# Shaping a minibinder for an HxlR family regulator

The target was a putative HxlR family transcriptional regulator from the TACK group.

Target sequence: MAKSNRAICLCPLEGVIDIISKKWALLIVNEIGNHGRIRYNDLMKEIQAISPKTLADTLKELVKYNLVKREAFNEIPPRVDYTLTKDGEELRKSIIPILQWALSKKGTVIAHCSCSI

Starting minibinder: SREALRRAERILRRHARLFDEYGDDFDEEIFALVYSNFDEDALEIAEELGDPELAERIRRRSAEIFAASRSYRERREAARGLIRELLEEIERRQ

Computed backbone of the complex, before any changes:
């Protein structure tokens, strides 16, 4: 086990790696954070390349890992809103440096982005 | 108009395919999410067509689909039926 301040043990990624390694998971977390509160249909509009099934399945996984909170209201059909949990907000803040790095590579083979930030 | 009907058909076909793609993986939580997306699109279609009677029918069918006495399987079957009915109606109007 590494004890140096410069050496970071990757064991804390165990568990979360199953969700954050999915193609769309971090983008979905970021988009929910950008809006504060958002519905499935609005996420579909913001993430144009994702299929409806993939978005729905990934949201369910994000809720399972307690990164996203699902709130269903008594309407017909039920209205469902998505927000970030405290852990989800912390995750989102942790990916900002990666997003900023990727934006600095916009227009290269490393980074392709259809959304403006 | 004809362009509106074609767009409506594409949207309805997409929803019908989504039901098929889930198959046996269609649990109640995912179903509620998928149906909410369909319901919103279907009501927008009715508005674009200027058809308030269609919009009222969709609202009534949604209330029936989510009636407290219905089981999840009954809701899913009824929702699939509504999608099929609307797709057939849009095709007939073309």
């Amino acid at each position: 086990m590494a004890k140096s301040n410069r050496a970071i043990c990757l064991c804390p990624l165990e568990g979360v790696i199953d969700i954050i390694s999915k193609k769309w998971a971090l983008l979905i977390v970021n988009e929910i954070g950008n809006h504060g509160r958002i519905r499935y249909n609005d996420l579909m509009k913001e993430i144009q390349a994702i299929s409806p099934k993939t978005l729905a399945d990934t949201l369910k996984e994000l809720v399972k890992y307690n990164l996203v909170k699902r709130e269903a209201f008594n309407e017909i059909p039920p209205r469902v809103d998505y927000t970030l949990t405290k852990d989800g907000e912390e995750l989102r803040k942790s990916i900002i440096p990666i997003l900023q790095w990727a934006l600095s590579k916009k227009g290269t083979v490393i980074a392709h982005c259809s959304c403006s930030i | 108009s004809r362009e509106a009907l074609r767009r409506a058909e594409r949207i309805l076909r997409r929803h019908a395919r989504l039901f098929d793609e889930y198959g046996d993986d269609f649990d109640e939580e995912i179903f509620a999410l998928v149906y909410s997306n369909f319901d919103e699109d279907a009501l927008e279609i009715a508005e674009e067509l200027g058809d308030p009677e269609l919009a009222e029918r969709i609202r009534r069918r949604s209330a029936e689909i989510f009636a407290a006495s219905r089981s999840y399987r009954e809701r899913r079957e009824a929702a699939r039926g509504l999608i099929r009915e609307l797709l057939e109606e849009i095709e007939r109007r073309q």

All structures and shifts in binding described here were computed, and none was checked by experiment.

## The binder's second helix and its neighbors

The first mutant, with isoleucine in place of Glu29 and proline in place of Ala32, came out behind the starting design in the prediction. Neither protein could be placed reliably on the target, so contacts offered no explanation. The start remained the reference, the design to build on and compare against.

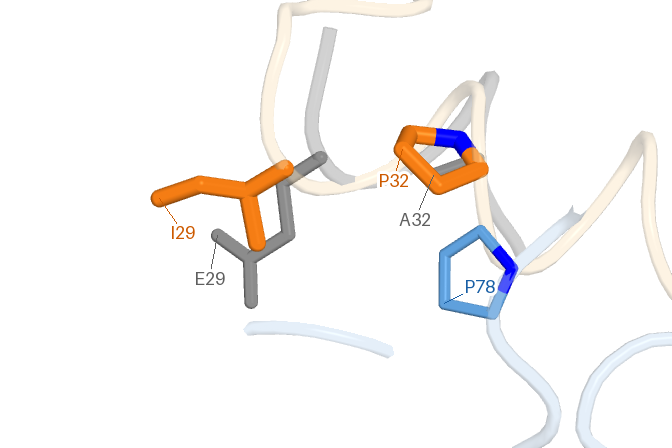
Isoleucine 29 and proline 32 near target Pro78, with the old binder overlaid on the new pose (old side chains gray, new orange, target blue). Throughout, dashed lines are the polar contacts of just the one model drawn; some don't hold up in repeat predictions, and the text doesn't count them.

Methionine in place of Phe26, valine in place of Ile30 and tryptophan in place of Phe66 greatly improved predicted binding. A defined interface appeared, with Met26 against the target's Lys53, Val30 against its Ala56, and Trp66 on its Ile76, Pro77 and Pro78 loop. Slimmer side chains at 26 and 30 may have let the helix settle, though no change was tested alone. This became the reference.

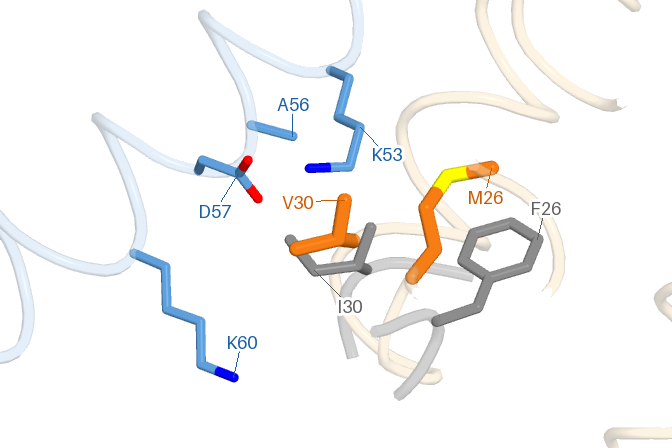
Valine 30 and methionine 26 with target Lys53, Ala56, Asp57 and Lys60.

Tyrosine in place of Met26 and phenylalanine in place of Trp66 were predicted to destabilize the complex severely. Phe66 still reached the same loop residues, but Tyr26 and the binder's Val34 lost the target's Lys53. A rigid ring at 26 may fit less well than flexible methionine.

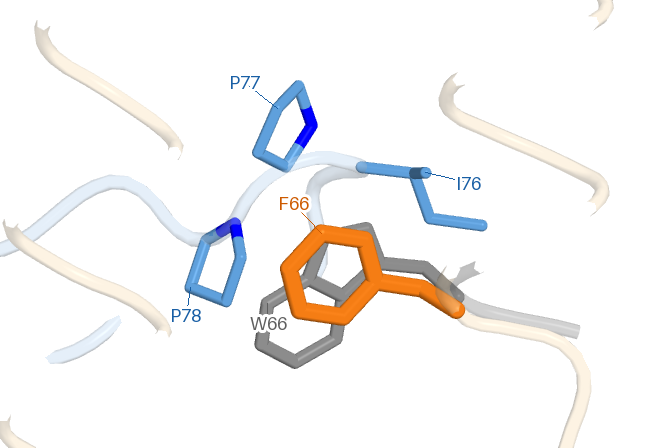
Phenylalanine in place of Trp66, beside target Ile76, Pro77 and Pro78.

With tryptophan in place of Tyr22 and glutamate in place of Asn37, predicted binding fell sharply. Trp22 kept the target's Lys53 and added Pro52. Asn37 had hydrogen-bonded to the target's Asn41 and rested against its Met44 and Pro52, whereas glutamate merely leaned on Asn41. That partly nonpolar site probably suits a neutral amide better than a charge.

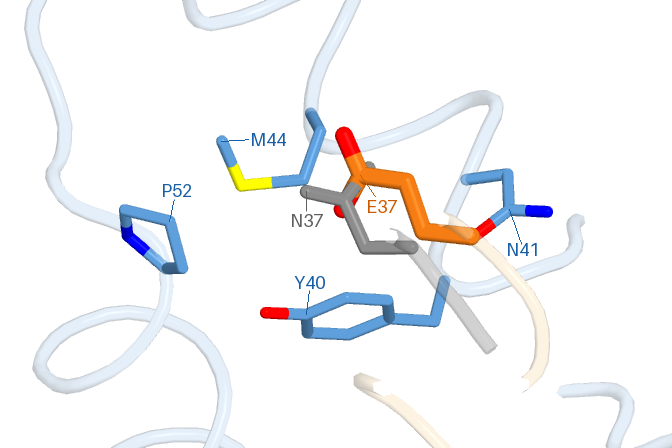
Glutamate in place of Asn37, among target Tyr40, Asn41, Met44 and Pro52.

## Around the target's Pro77 and Pro52

Arginine in place of Glu3 and tyrosine in place of Asp39 came out ahead in the prediction, and both were carried into the new reference. Position 3 had no lasting target contact either way, while position 39 met the target's Pro77 before and after. An aromatic ring plausibly covers proline better than a carboxylate does, although the charge reversal at 3 may have contributed.

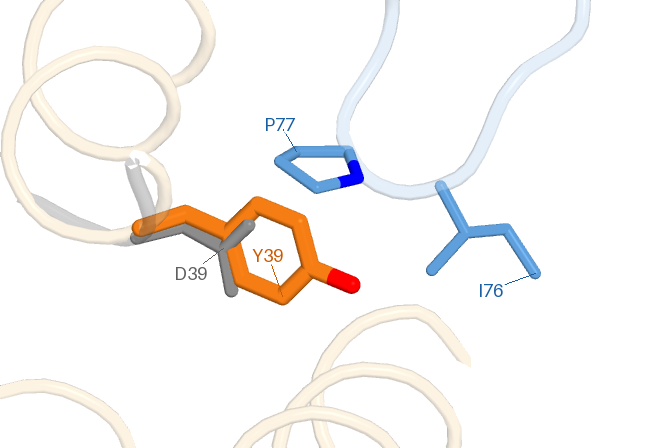
Tyrosine in place of Asp39, near target Ile76 and Pro77.

Phenylalanine in place of Leu12, glutamate in place of Leu18 and asparagine in place of Tyr72 left predicted binding essentially unchanged, and the reference stood. Positions 12 and 72 did not engage the target. Position 18 traded contact with the target's Pro52 for a hydrogen bond to its Lys53 backbone, perhaps an even exchange.

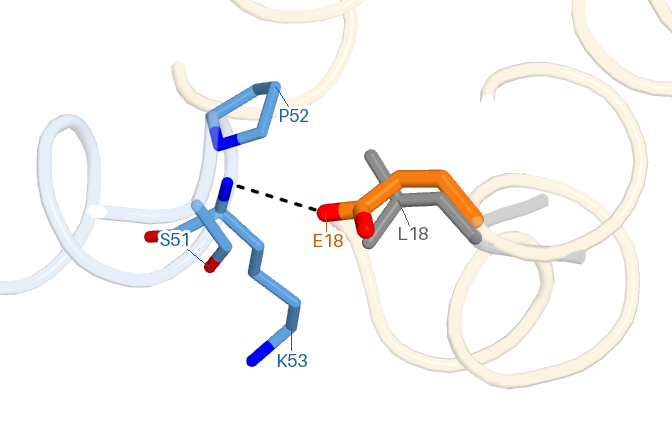
Glutamate in place of Leu18, by target Ser51, Pro52 and Lys53.

## The target's Asn41 and Arg70

A mutant with glutamate in place of Asp27, methionine in place of Val34 and leucine in place of Ser36 came out far behind in the prediction. Glu27 kept the salt bridge to the target's Lys60, and Met34 stayed against its Pro52 and Lys53. Leu36, however, only grazed the target's Pro77, and binder positions 36 and 37 both lost backbone hydrogen bonds to its Asn41. Added bulk may have pushed the helix away.

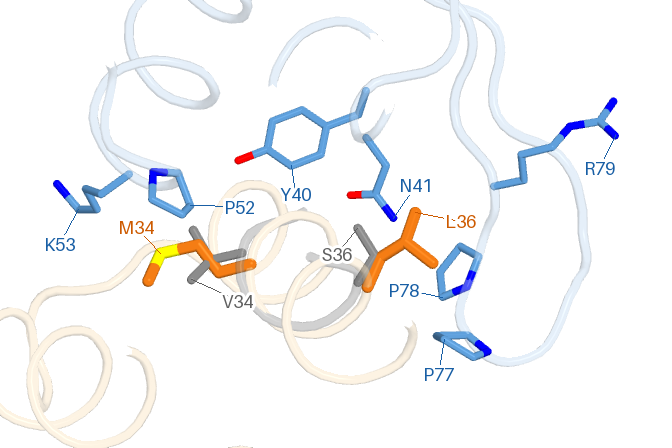
Leucine 36 and methionine 34 with target Asn41, Pro52, Lys53 and Pro77.

Histidine in place of Glu29, together with leucine in place of Glu40, greatly reduced predicted binding. The glutamates had formed salt bridges with the target's Arg70 and Arg39, respectively. His29 hydrogen-bonded to Arg70, while Leu40 hardly reached Arg39. Neutral contacts seemed a poor substitute for charge pairing on this basic surface.

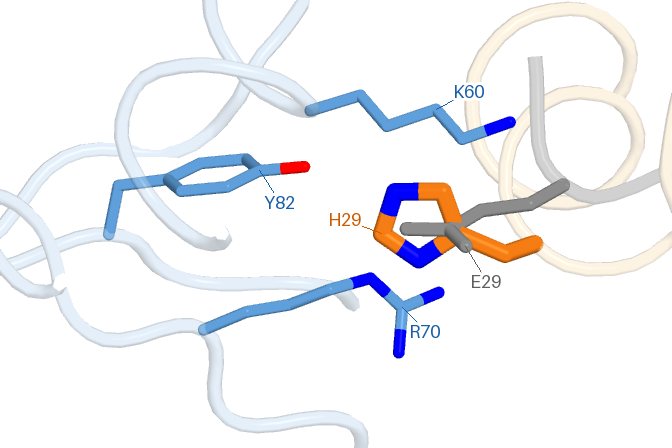
Histidine in place of Glu29, with target Lys60, Arg70 and Tyr82.

## The third helix and the target's proline loop

Predicted binding held about level with glutamate in place of Leu18 and phenylalanine in place of Trp66, so neither was kept. Glu18 touched the target's Pro52 and hydrogen-bonded to its Lys53 backbone, and Phe66 covered the same loop residues as tryptophan. This pointed to Tyr26 as the likelier cause of the earlier loss involving Phe66.

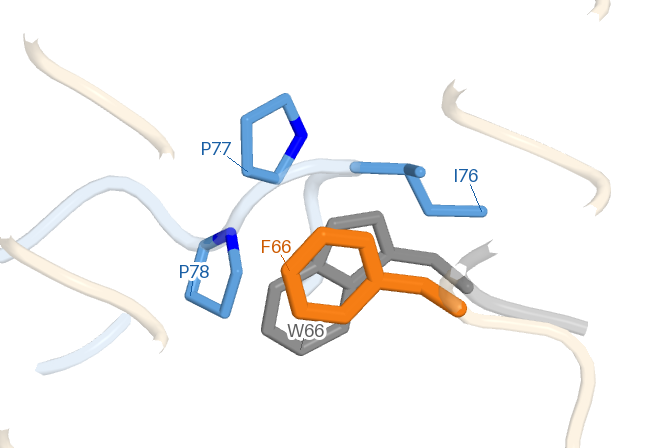
Phenylalanine in place of Trp66, facing target Ile76, Pro77 and Pro78.

Pairing phenylalanine in place of Trp66 with proline in place of Ala68 roughly tied with the reference in the prediction and did not replace it. Position 68 lay in a binder loop without steady target contact. The smaller ring at 66 again appeared sufficient for the target's Ile76, Pro77 and Pro78.

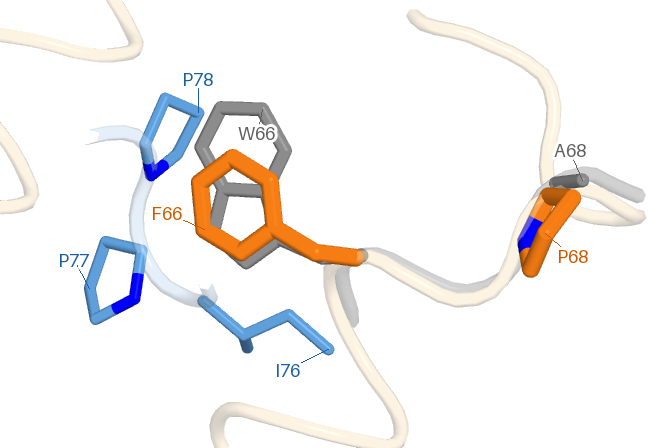
Phenylalanine 66 and proline 68 with target Ile76, Pro77 and Pro78.

## Along the face of the second helix

Arginine in place of Glu29, asparagine in place of Leu33 and alanine in place of Glu44 were predicted to destabilize the complex greatly. No dependable arrangement remained. In the reference, Glu29 and Glu44 had paired with the target's Arg70 and Lys45, and Leu33 had nestled among its Tyr40, Ala56 and Val80. Charge repulsion, weaker nonpolar packing and a missing salt bridge could each have mattered.

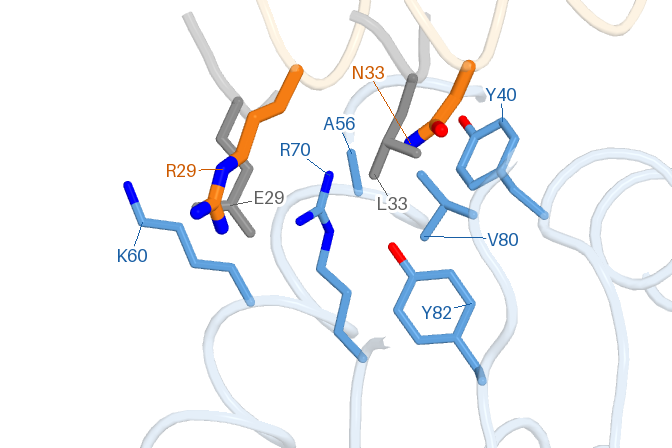
Asparagine 33 and arginine 29 with target Tyr40, Ala56, Arg70 and Val80.

Lysine in place of Glu29 and tyrosine in place of Ser36 cut predicted binding steeply, leaving the binder's placement uncertain. Lysine would bring a positive charge to the target's Arg70, and tyrosine might crowd the spot where serine had met its Asn41 and Pro77.

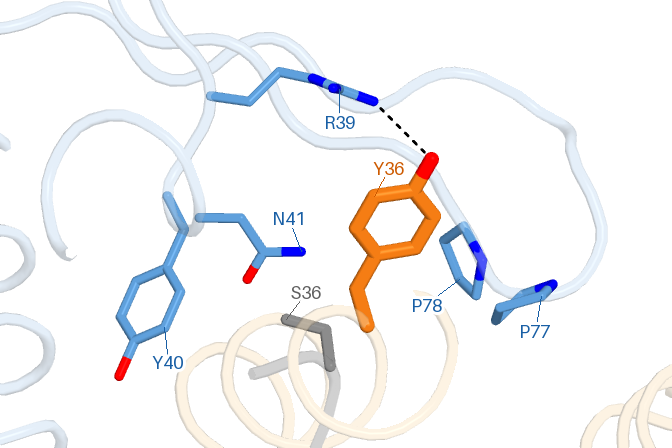
Tyrosine in place of Ser36, near target Tyr40, Asn41, Pro77 and Pro78.

With asparagine in place of Tyr22, threonine in place of Val30 and phenylalanine in place of Trp66, predicted binding was about the same, and the reference stayed. Asn22 still touched the target's Lys53, and Phe66 its proline loop. Thr30, similar in shape to valine, gave up the target's Ala56 but gained a possibly compensating hydrogen bond to its Lys60.

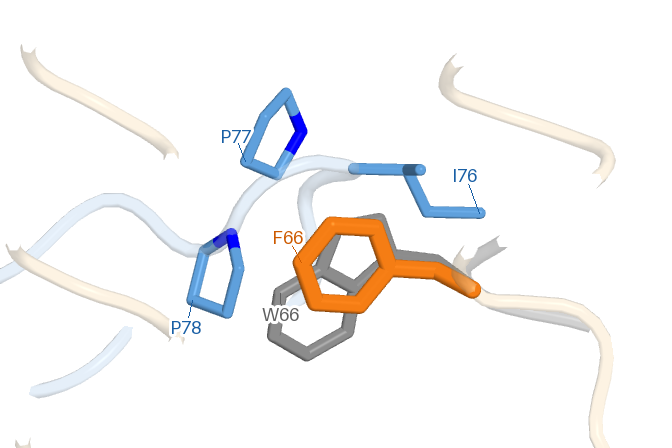
Phenylalanine in place of Trp66, alongside target Ile76, Pro77 and Pro78.

Serine in place of Val34, proline in place of Ser36 and aspartate in place of Tyr39 came out far behind in the prediction. Ser34 lost the target's Pro52 and Lys53, and Pro36 lost the backbone hydrogen bond to its Asn41, although Asp39 still met its Pro77. The whole binder shifted, and its Glu29 took over from Asp27 in pairing with the target's Lys60. Proline may have distorted the helix just as serine removed a nonpolar support.

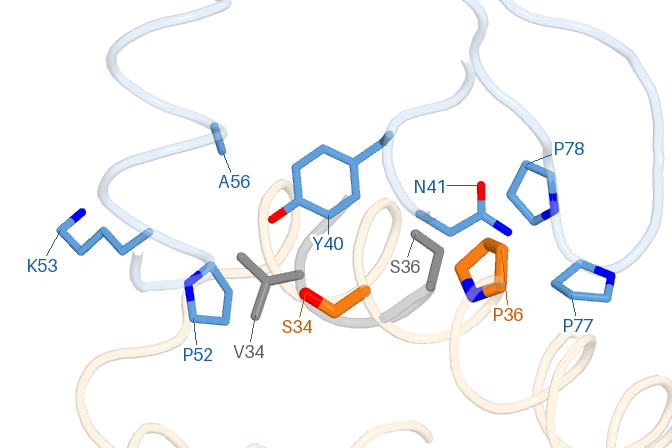
Proline 36 and serine 34 with target Asn41, Pro52, Lys53 and Pro77.

## The patch around the target's Tyr40

Predicted binding was much reduced by lysine in place of Leu33, phenylalanine in place of Tyr35 and lysine in place of Glu40. The mutant had no trustworthy docking geometry. Phenylalanine preserved the ring that had touched the target's Pro77, making the lysines likelier causes: one would face the target's nonpolar Tyr40, Ala56 and Val80 patch, the other its positive Arg39.

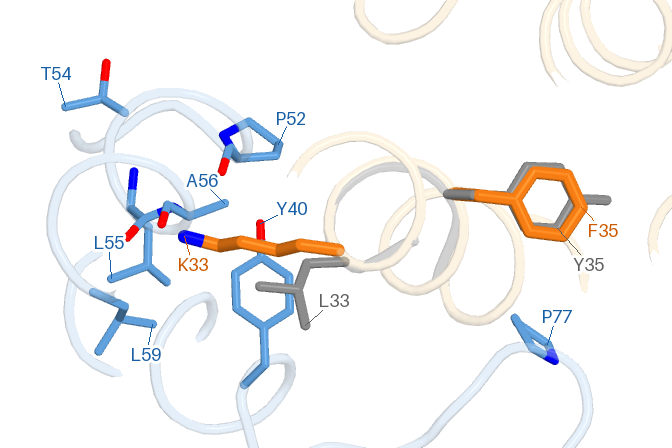
Lysine 33 and phenylalanine 35, overlaid on the earlier design's pose, with target Tyr40, Pro52, Ala56 and Pro77.

Glutamate in place of Asp25 and arginine in place of Leu33 were predicted to be strongly destabilizing, and no clear binding mode emerged. Asp25 had only brushed the target's Lys53, and its replacement kept the charge. Suspicion therefore fell on Arg33, a long, charged side chain in leucine's hydrophobic seat.

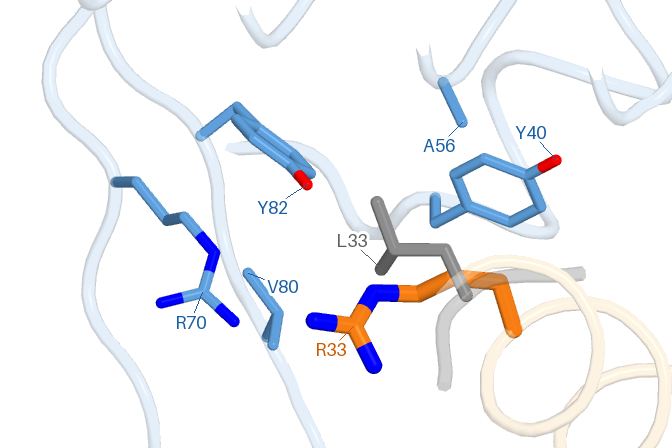
Arginine in place of Leu33, among target Tyr40, Ala56, Arg70, Val80 and Tyr82.

## Between the target's Asn41 and Pro52

Tyrosine in place of Leu5, phenylalanine in place of Asn37 and glutamate in place of Trp66 reduced predicted binding. Position 5 stayed out of the interface. Phe37 lay against the target's Tyr40, Asn41, Met44 and Pro52 but lost asparagine's hydrogen bonds, while Glu66 kept the target's Ile76 and let go of both loop prolines. Either loss could account for the decline.

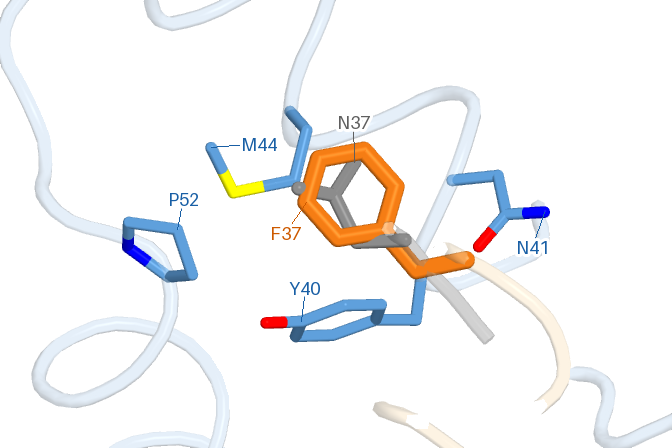
Phenylalanine in place of Asn37, with target Tyr40, Asn41, Met44 and Pro52.

Tyrosine in place of Met26, alanine in place of Val34 and glycine in place of Ser36 fell far behind in the prediction, with no well-defined complex. Met26 and Val34 had both rested on the target's Lys53, and Ser36 had met its Asn41 and Pro77. The ring at 26 may again have fitted poorly, while alanine offers less surface and glycine tends to loosen helices.

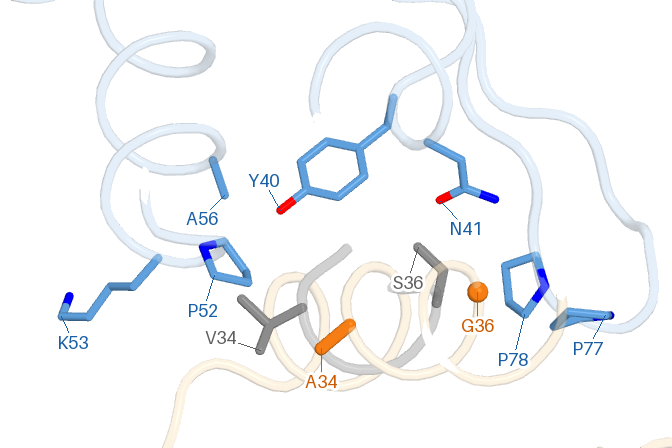
Glycine 36 and alanine 34 with target Asn41, Pro52, Lys53 and Pro77.

## The interface as a whole

The best design carried Arg3, Met26, Val30, Tyr39 and Trp66, and came out far ahead of the start in the prediction.

Final sequence: SRRALRRAERILRRHARLFDEYGDDMDEEVFALVYSNFYEDALEIAEELGDPELAERIRRRSAEIWAASRSYRERREAARGLIRELLEEIERRQ

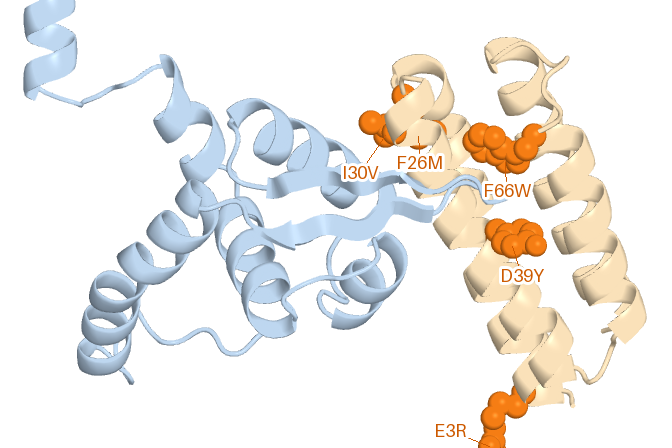
The final complex, with the target pale blue, the binder pale orange and side chains that differ from the start as orange spheres.

The predictions favored an interface carried by the binder's second helix, though individual roles remain inferences because changes always came in groups. At its center, they favored nonpolar Leu33 on the target's Tyr40, Ala56 and Val80, compact Val34 on its Pro52 and Lys53, and small Ser36 and neutral Asn37 hydrogen-bonding to its Asn41. Around these, the binder's acidic Asp27, Glu29, Glu40 and Glu44 paired with the target's Lys60, Arg70, Arg39 and Lys45, respectively.

They also favored flexible methionine at binder position 26, valine or threonine at 30, and aromatic rings against the target's proline loop: tyrosine at 39 and either tryptophan or phenylalanine at 66. Binder positions 18 and 22 tolerated polar replacements. Mutants fared poorly in the predictions when they removed the acids at 29 and 40, put polar or charged groups at 33, resized 34, placed bulk, proline or glycine at 36, gave up the amide at 37, or set a ring at 26.